The target is a bacterial acyl-CoA dehydrogenase/oxidase N-terminal domain-containing protein.

Target sequence: MTGSETLESVAETHLTASDILARAKDLVPVLRERAADIEAARRLPADVVELLREAGVFRMAVPVSWGGPGMTSAQQTEVVEVLANGDASAAWCAMIGMDSGIYSHDHE

Starting minibinder sequence: PLDEFKESLEELLREFMEAMKELLEEVKDDEDLKEEIKKGLKVKVKMFEVFLKKIAAGGVDTEFLREAAKEVVEEMKRMIREHR

Predicted complex (target, then binder):
Amino acid sequence: MTGSETLESVAETHLTASDILARAKDLVPVLRERAADIEAARRLPADVVELLREAGVFRMAVPVSWGGPGMTSAQQTEVVEVLANGDASAAWCAMIGMDSGIYSHDHE
Amino acid sequence: PLDEFKESLEELLREFMEAMKELLEEVKDDEDLKEEIKKGLKVKVKMFEVFLKKIAAGGVDTEFLREAAKEVVEEMKRMIREHR
Repeated sequence: MTGSETLESVAETHLTASDILARAKDLVPVLRERAADIEAARRLPADVVELLREAGVFRMAVPVSWGGPGMTSAQQTEVVEVLANGDASAAWCAMIGMDSGIYSHDHE
Repeated sequence: PLDEFKESLEELLREFMEAMKELLEEVKDDEDLKEEIKKGLKVKVKMFEVFLKKIAAGGVDTEFLREAAKEVVEEMKRMIREHR
């Protein structure tokens, strides 16, 4: 059976702390390649924002009780530092938006 | 120099914190959300110091960063109003 675990597709809402860090590290070369595009746009392009979202960055400060990854502040900081190695603007957006998931989530 | 850049970023953080204080007034009836916003702000303040050290030598456009923060706050306010 090719269940959800074998499809190599894990929704960002199920990523662990180590998954998010690993995806952030994978983005570094992409962010470096896109640095000229980011500078020219004078804003973070929508597809770069989507890459950050797919990495789980905008949910990394969502608490476990709300379905989040249970990251410590030290782990969240490590992700932002990693992204800053790729592009400072992307790291800034990650830092500002790291708990955005709490605003758009139906929670009780 | 680096001192001027640091002061610009500290002012940006202060502006962001004031905007988030206003946002907290809009969610005072949802104590769970209010508490999570406060936790996030504490982490962001601490993380800001690490961010400064990482980009101190970079030529980061602080006006870009300011506008991005304003857009995020406005989107957060919009989401809160729609869930009221």

Every structure and outcome described here is a computational prediction, and none has been measured.

Round 1 makes Leu12Gln in the binder's first helix, where the leucine rests against the target's Trp92. The variant ranks worse than the starting design, which remains the current lead. Gln12 only grazes Trp92, and its polar amide is probably a poor substitute for a hydrocarbon side chain beside the indole ring.

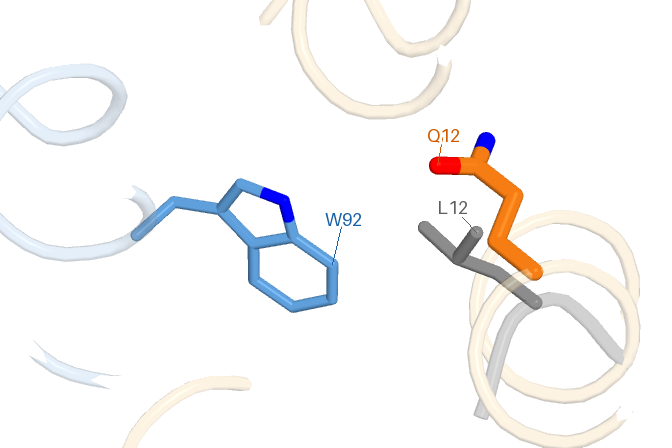
Leu12Gln beside the target's Trp92, with the old side chain in gray, the new one in orange and target residues in blue. These views use one predicted model apiece and draw its polar contacts as dashes; only those that persist from model to model count as bonds in the text.

Round 2 tests Glu71Asp in the third helix, shortening a side chain that forms a salt bridge with the target's Arg43. The ranking is essentially unchanged, and the substitution is not kept. Asp71 preserves the bridge, suggesting that either acid can reach the arginine. Elsewhere, the binder's Leu23 loses contact with the target's Tyr103 at no evident cost.

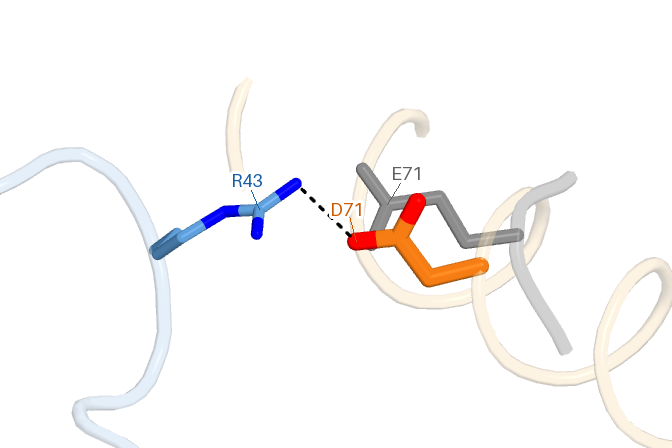
Glu71Asp with the target's Arg43.

In round 3, Leu23Phe replaces that first-helix leucine, which in the current lead lies against the target's Tyr103. This design underperforms in silico and is dropped. Phe23 makes only marginal contact with the tyrosine. Since the same contact lapsed harmlessly in round 2, the cost may instead come from accommodating a larger, rigid ring.

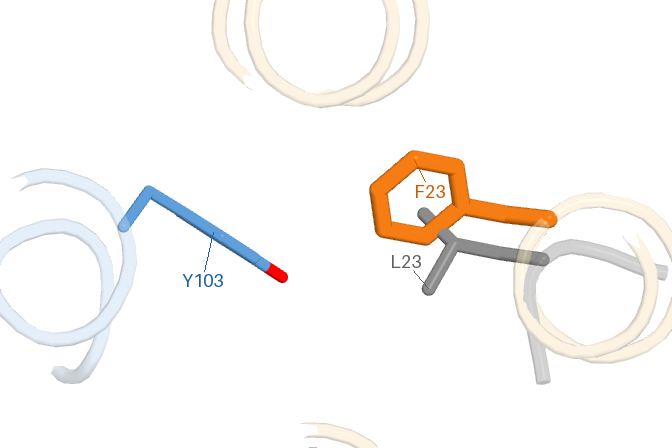
Leu23Phe near the target's Tyr103.

Round 4 introduces Lys54Tyr in the second helix. The lysine lies along the target's Glu81 and Ala84 and hydrogen-bonds to its Asn85. The variant ranks level with the current lead, so lysine stays. Tyr54 keeps the contacts with Glu81 and Ala84 but loses the hydrogen bond, which suggests that covering this surface matters more than the charge or that bond.

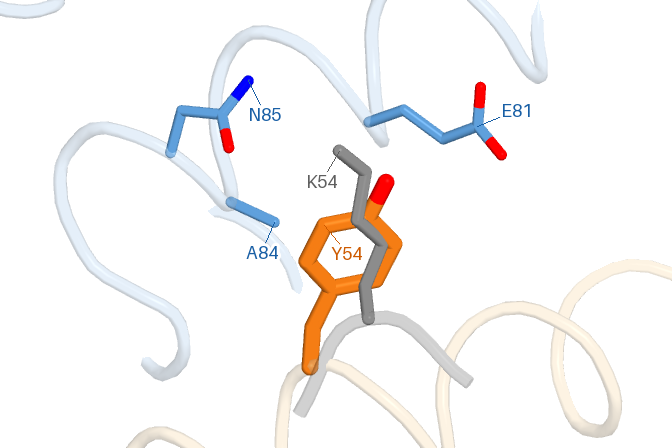
Lys54Tyr with the target's Glu81, Ala84 and Asn85.

Round 5 makes Glu36Ile, at a second-helix position touching the target's Pro63 and Trp66. No clear change in rank follows, and the current lead stands. Ile36 keeps both partners and also reaches the target's Ile102. Elsewhere, the binder's Met76 and His83 gain contacts with the target's Asp99 and Tyr103, respectively, while binder residues Leu23 and Ile37 leave Tyr103 and Val50 leaves the target's Thr77. These gains and losses may cancel.

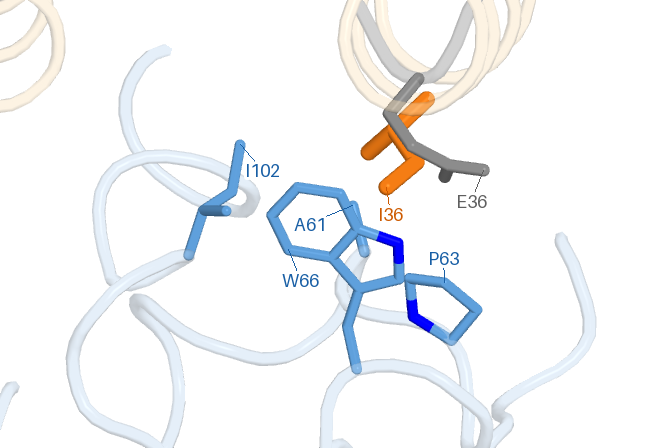
Glu36Ile with the target's Ala61, Pro63, Trp66 and Ile102.

Round 6 returns to the leucine beside the target's Trp92, with Leu12Met. The result ranks worse, and leucine is retained. Met12 still touches Trp92, so the contacts alone do not explain the drop. Taken with the glutamine result, it suggests that compact, branched leucine fits here better than a longer, more flexible side chain, whether polar or not.

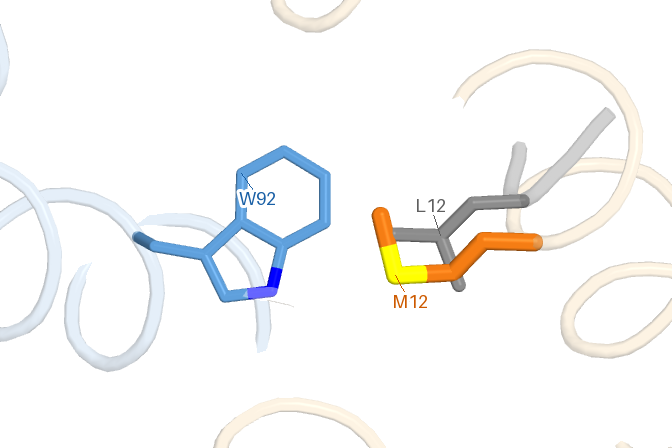
Leu12Met beside the target's Trp92.

Round 7 tests Lys53Pro, at a second-helix position with no consistent target contact. The two designs rank about equally, and the substitution is set aside. Pro53 also stays clear of the target. The binder's Phe51 gains a contact with the target's Val80, while its Val50 loses the target's Thr77 and Glu81 and its Lys44 loses the target's Met98. Proline usually strains a helix, so this tolerance deserves caution.

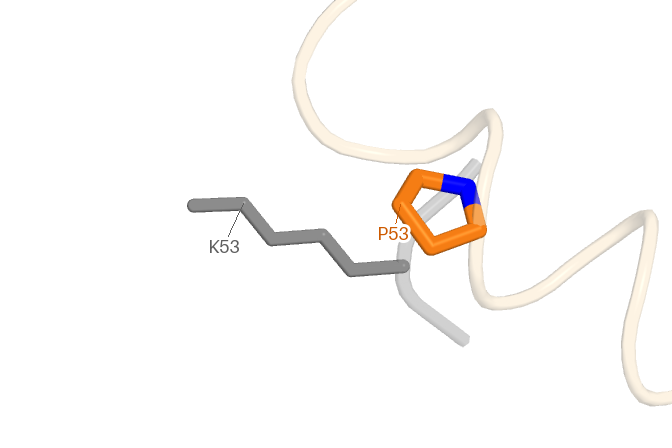
Lys53Pro, with no target residue close enough to be drawn.

In round 8, Val43Thr alters a second-helix residue that meets the target's Ser73 and Met98. The variant performs on a par with the current lead and is not adopted. Thr43 keeps both contacts, probably because threonine has nearly the shape of valine. The binder's Leu23 again slips away from the target's Tyr103.

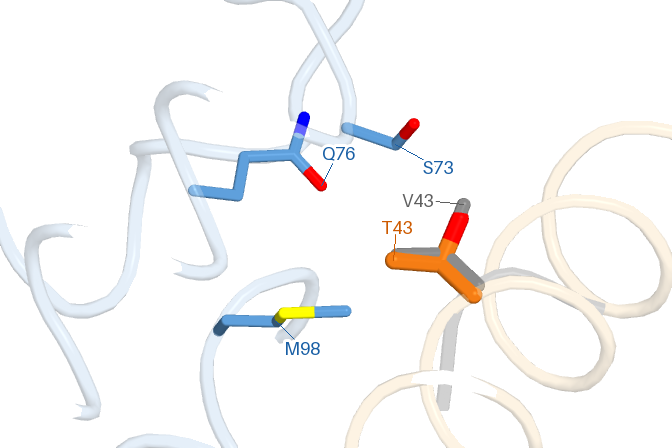
Val43Thr with the target's Ser73, Gln76 and Met98.

Round 9 combines Met20Leu + Lys44Asp + Met47Ser. Met20, in the first helix, only brushes the target's Tyr103. In the second helix, Lys44 lies against the target's Ile96 and Met98, hydrogen-bonds to the Ile96 backbone and forms a salt bridge with Asp99, while Met47 touches the target's Gln76, Thr77, Val80, Met95 and Met98. The combination ranks far worse and is discarded. The variant cannot be placed reliably on the target, so its contacts are unknown. An acid facing Asp99 is a plausible cause, as is a hydroxyl in a largely nonpolar site, but the effects cannot be separated.

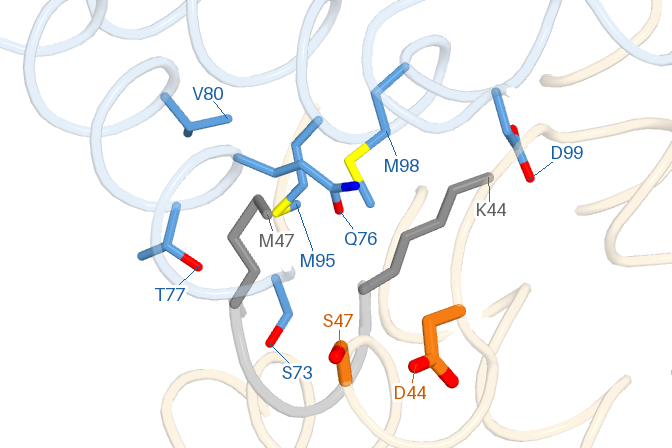
Met47Ser and Lys44Asp, with the variant laid onto the earlier design's pose, near target residues including Val80, Met95, Met98 and Asp99.

Round 10 makes Met47Ala alone, trimming the side chain that spans the target's Gln76, Thr77, Val80, Met95 and Met98. The variant outperforms the starting design in silico and becomes the current lead. Ala47 touches only Val80 and Met95, but its binder neighbours gain contacts: Val43 with the target's Gln76, Phe48 with Met95 and Phe51 with Ala88. A small nonpolar residue probably lets the whole helix settle more closely against the target.

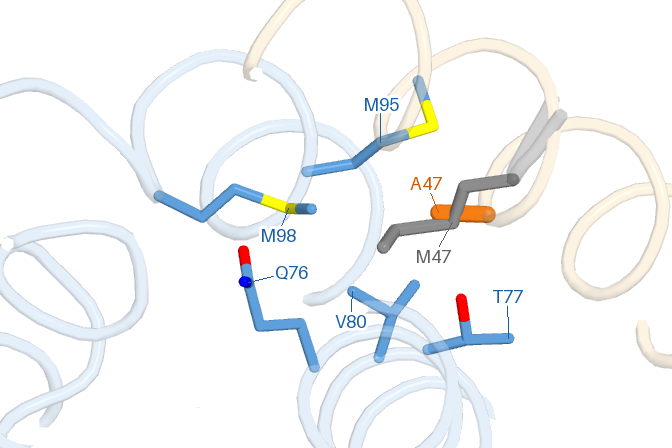
Met47Ala with the target's Gln76, Thr77, Val80, Met95 and Met98.

Round 11 tests Val43Asp, where the valine now contacts the target's Ser73, Gln76 and Met98. The ranking hardly moves, and valine stays. Asp43 keeps Ser73 and Gln76 and adds a hydrogen bond to the latter, but loses Met98, while the binder's Ala47 shifts from the target's Val80 to Thr77. As with threonine, the partly polar surroundings appear to accept a polar side chain without rewarding it.

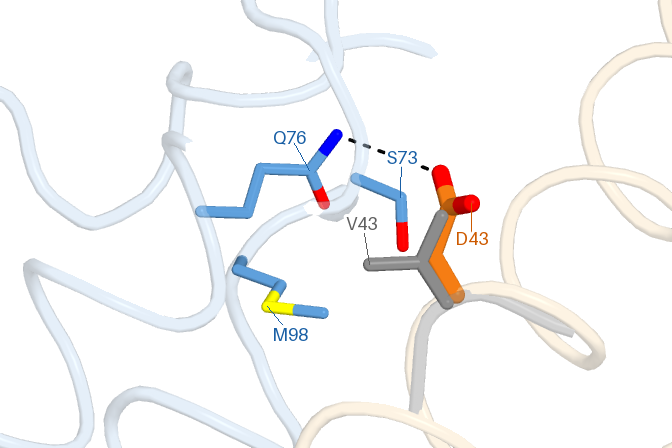
Val43Asp with the target's Ser73, Gln76 and Met98.

Round 12 puts Glu36Trp at the position facing the target's Pro63 and Trp66. This design ranks alongside the current lead and is not carried forward. Trp36 has the same partners as the glutamate. With acidic, aliphatic and aromatic residues all comparable, the site seems open enough to take very different side chains.

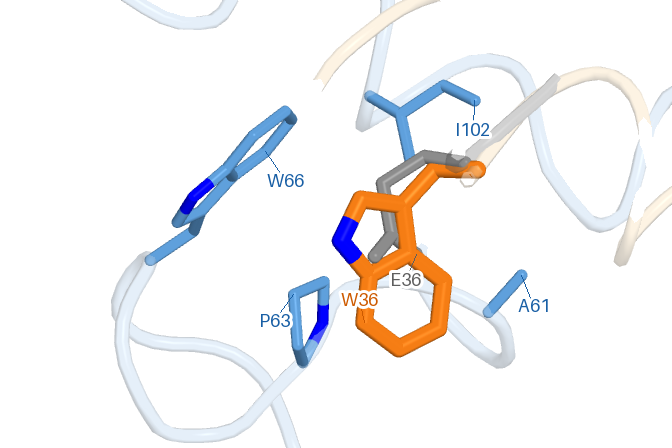
Glu36Trp with the target's Ala61, Pro63, Trp66 and Ile102.

Round 13 combines Lys44Glu + Phe51Leu + Gly59Ala. Lys44 touches the target's Ile96 and pairs with its Asp99, and Phe51, also in the second helix, sits against the target's Ala88, Ala91 and Trp92. Gly59, in the following loop, skims the target's Glu39. The design underperforms by a wide margin in silico, leaving the current lead in place. No dependable binding geometry emerges. Charge reversal opposite Asp99 is again a suspect, although losing the aromatic ring or restricting the loop could also contribute.

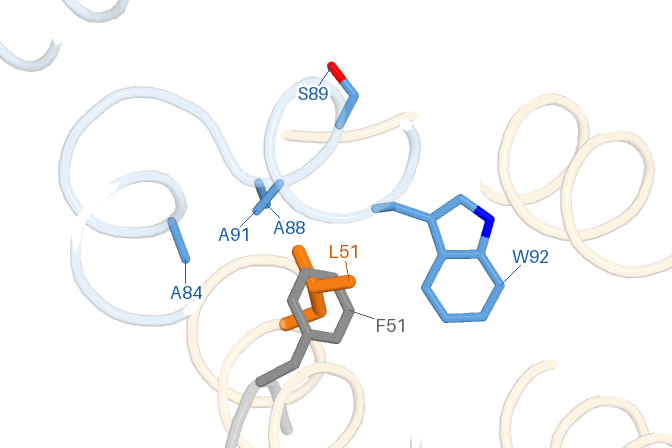
Phe51Leu with the target's Ala84, Ala88, Ser89, Ala91 and Trp92.

In round 14, Lys46Tyr replaces a second-helix residue that lies just within reach of the target's Ser73 and Thr77. The outcome is a near tie, and lysine is kept. Tyr46 settles against Thr77, and the binder's Ala47 exchanges the target's Val80 for Thr77. The added contact may be too peripheral to matter.

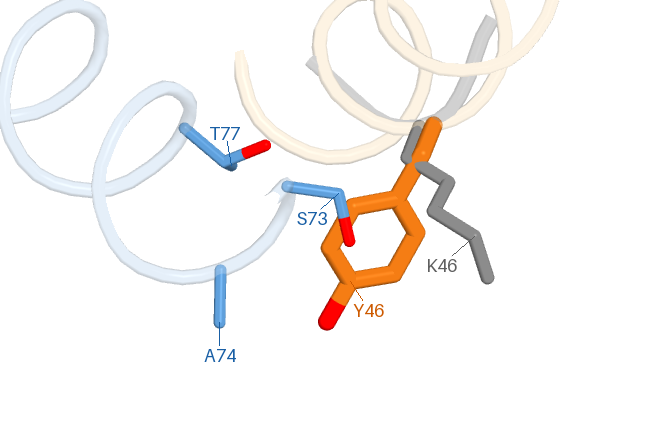
Lys46Tyr with the target's Ser73, Ala74 and Thr77.

Round 15 makes Met76His in the third helix, where the methionine contacts the target's Tyr103. The variant ranks better and takes over as the current lead, with Ala47 retained. His76 keeps Tyr103 and also reaches the target's Ser100. A flat, polar imidazole ring plausibly suits a site bordered by an aromatic ring and a serine hydroxyl, although no hydrogen bond is evident.

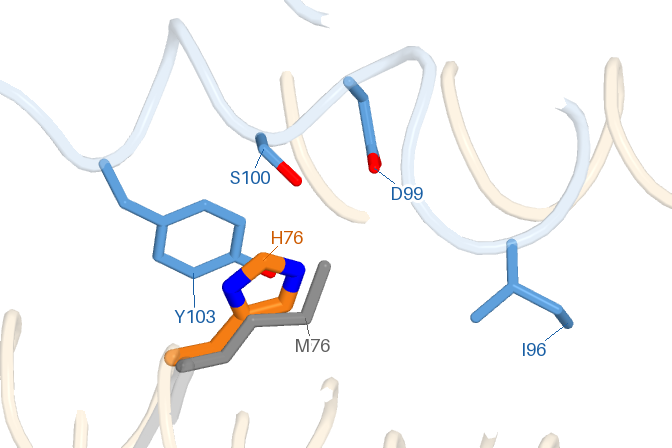
Met76His with the target's Ile96, Asp99, Ser100 and Tyr103.

Round 16 combines Leu13Phe + Asp61Asn + Phe64Met. Leu13, in the first helix, scarcely meets the target's Trp92, and the loop residue Asp61 forms a salt bridge with the target's Arg42. Phe64, in the third helix, contacts the target's Ile38, Arg42, Arg43, Leu44 and Ser89. Together the substitutions outperform the current lead in silico, and all three are carried forward.

Phe13 now lies against the target's Trp92 and Met95. Asn61 gives up the salt bridge and only skirts the target's Glu39 and Ala41, while Met64 retains Arg42, Arg43 and Leu44. Elsewhere, the binder's Leu23 regains the target's Tyr103, and its Lys44 loses the target's Met98. Fuller coverage of the hydrophobic surface around Trp92 could explain the gain, but no substitution can be credited individually.

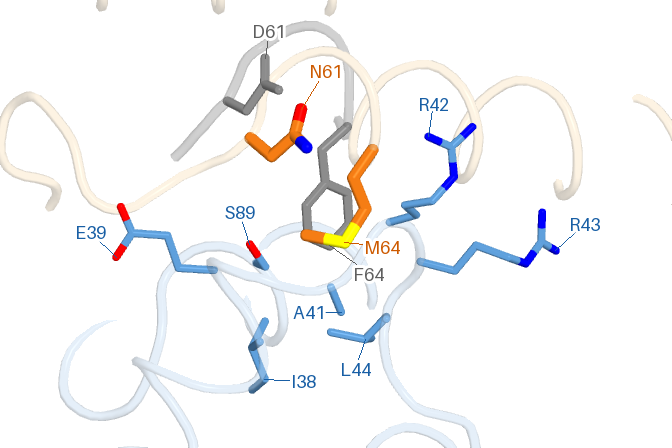
Phe64Met and Asp61Asn with target residues including Ile38, Glu39, Arg42, Arg43, Leu44 and Ser89.

Round 17 tests Glu36Trp + Lys44Ile + Ala47Tyr, all in the second helix. Glu36 touches the target's Pro63, Trp66 and Ile102; Lys44 meets Ile96 and pairs with Asp99; and Ala47 faces Val80 and Met95. The variant ranks far worse and is rejected. Its position on the target is too uncertain to assign contacts. Glu36Trp alone was neutral in an earlier lead, so the likelier causes are the missing positive charge at position 44, crowding by tyrosine at position 47, or both.

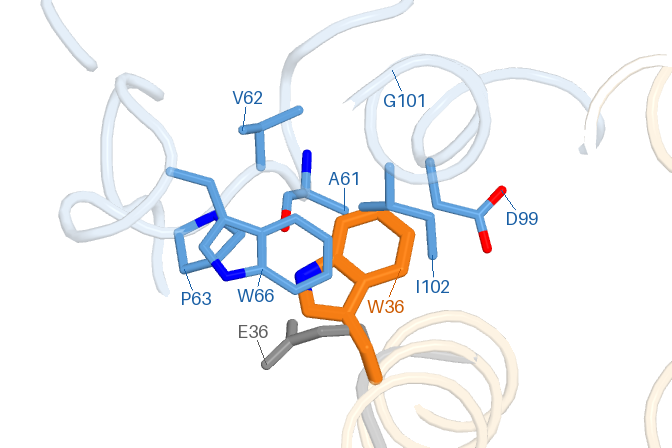
Glu36Trp, with the variant laid onto the earlier design's pose, near target residues including Pro63, Trp66 and Ile102.

The best design overall comes from round 16 and carries Leu13Phe + Met47Ala + Asp61Asn + Phe64Met + Met76His. It ranks far better than the starting design, and its interface is predicted with confidence.

Final sequence: PLDEFKESLEELFREFMEAMKELLEEVKDDEDLKEEIKKGLKVKVKAFEVFLKKIAAGGVNTEMLREAAKEVVEEHKRMIREHR

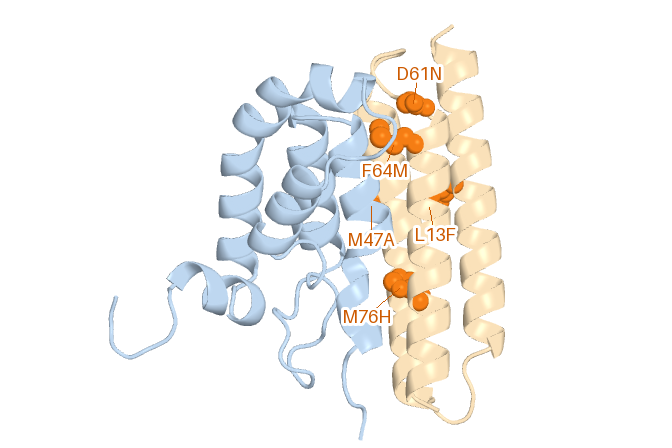
The final complex, with the target in pale blue, the binder in pale orange and side chains that differ from the start as orange spheres.

The predictions favor a binder that covers the target's Trp92, Met95 and Ile96 with hydrophobic side chains, here Leu12, Phe13, Phe16, Phe48, Phe51, Leu65 and Val72. Leucine is preferred to glutamine or methionine at binder position 12. Position 47, facing the target's Val80 and Met95, does best with small, nonpolar alanine. Around the target's Tyr103, the predictions favor histidine over methionine at binder position 76 and leucine over phenylalanine at 23, with the binder's Ile37, Met79 and Ile80 completing the patch.

Binder Lys44 opposite the target's Asp99 is worth keeping: every design lacking it ranks far worse, although each also carries other substitutions. Acids or isoleucine at 44, and serine or tyrosine at 47, are best avoided, with the same caveat. Either acid serves at binder position 71 opposite the target's Arg43, whereas the salt bridge to its Arg42 appears dispensable alongside Phe13 and Met64. Binder positions 36, 43, 46, 53 and 54 tolerate the single substitutions tried, but none of these improves predicted binding.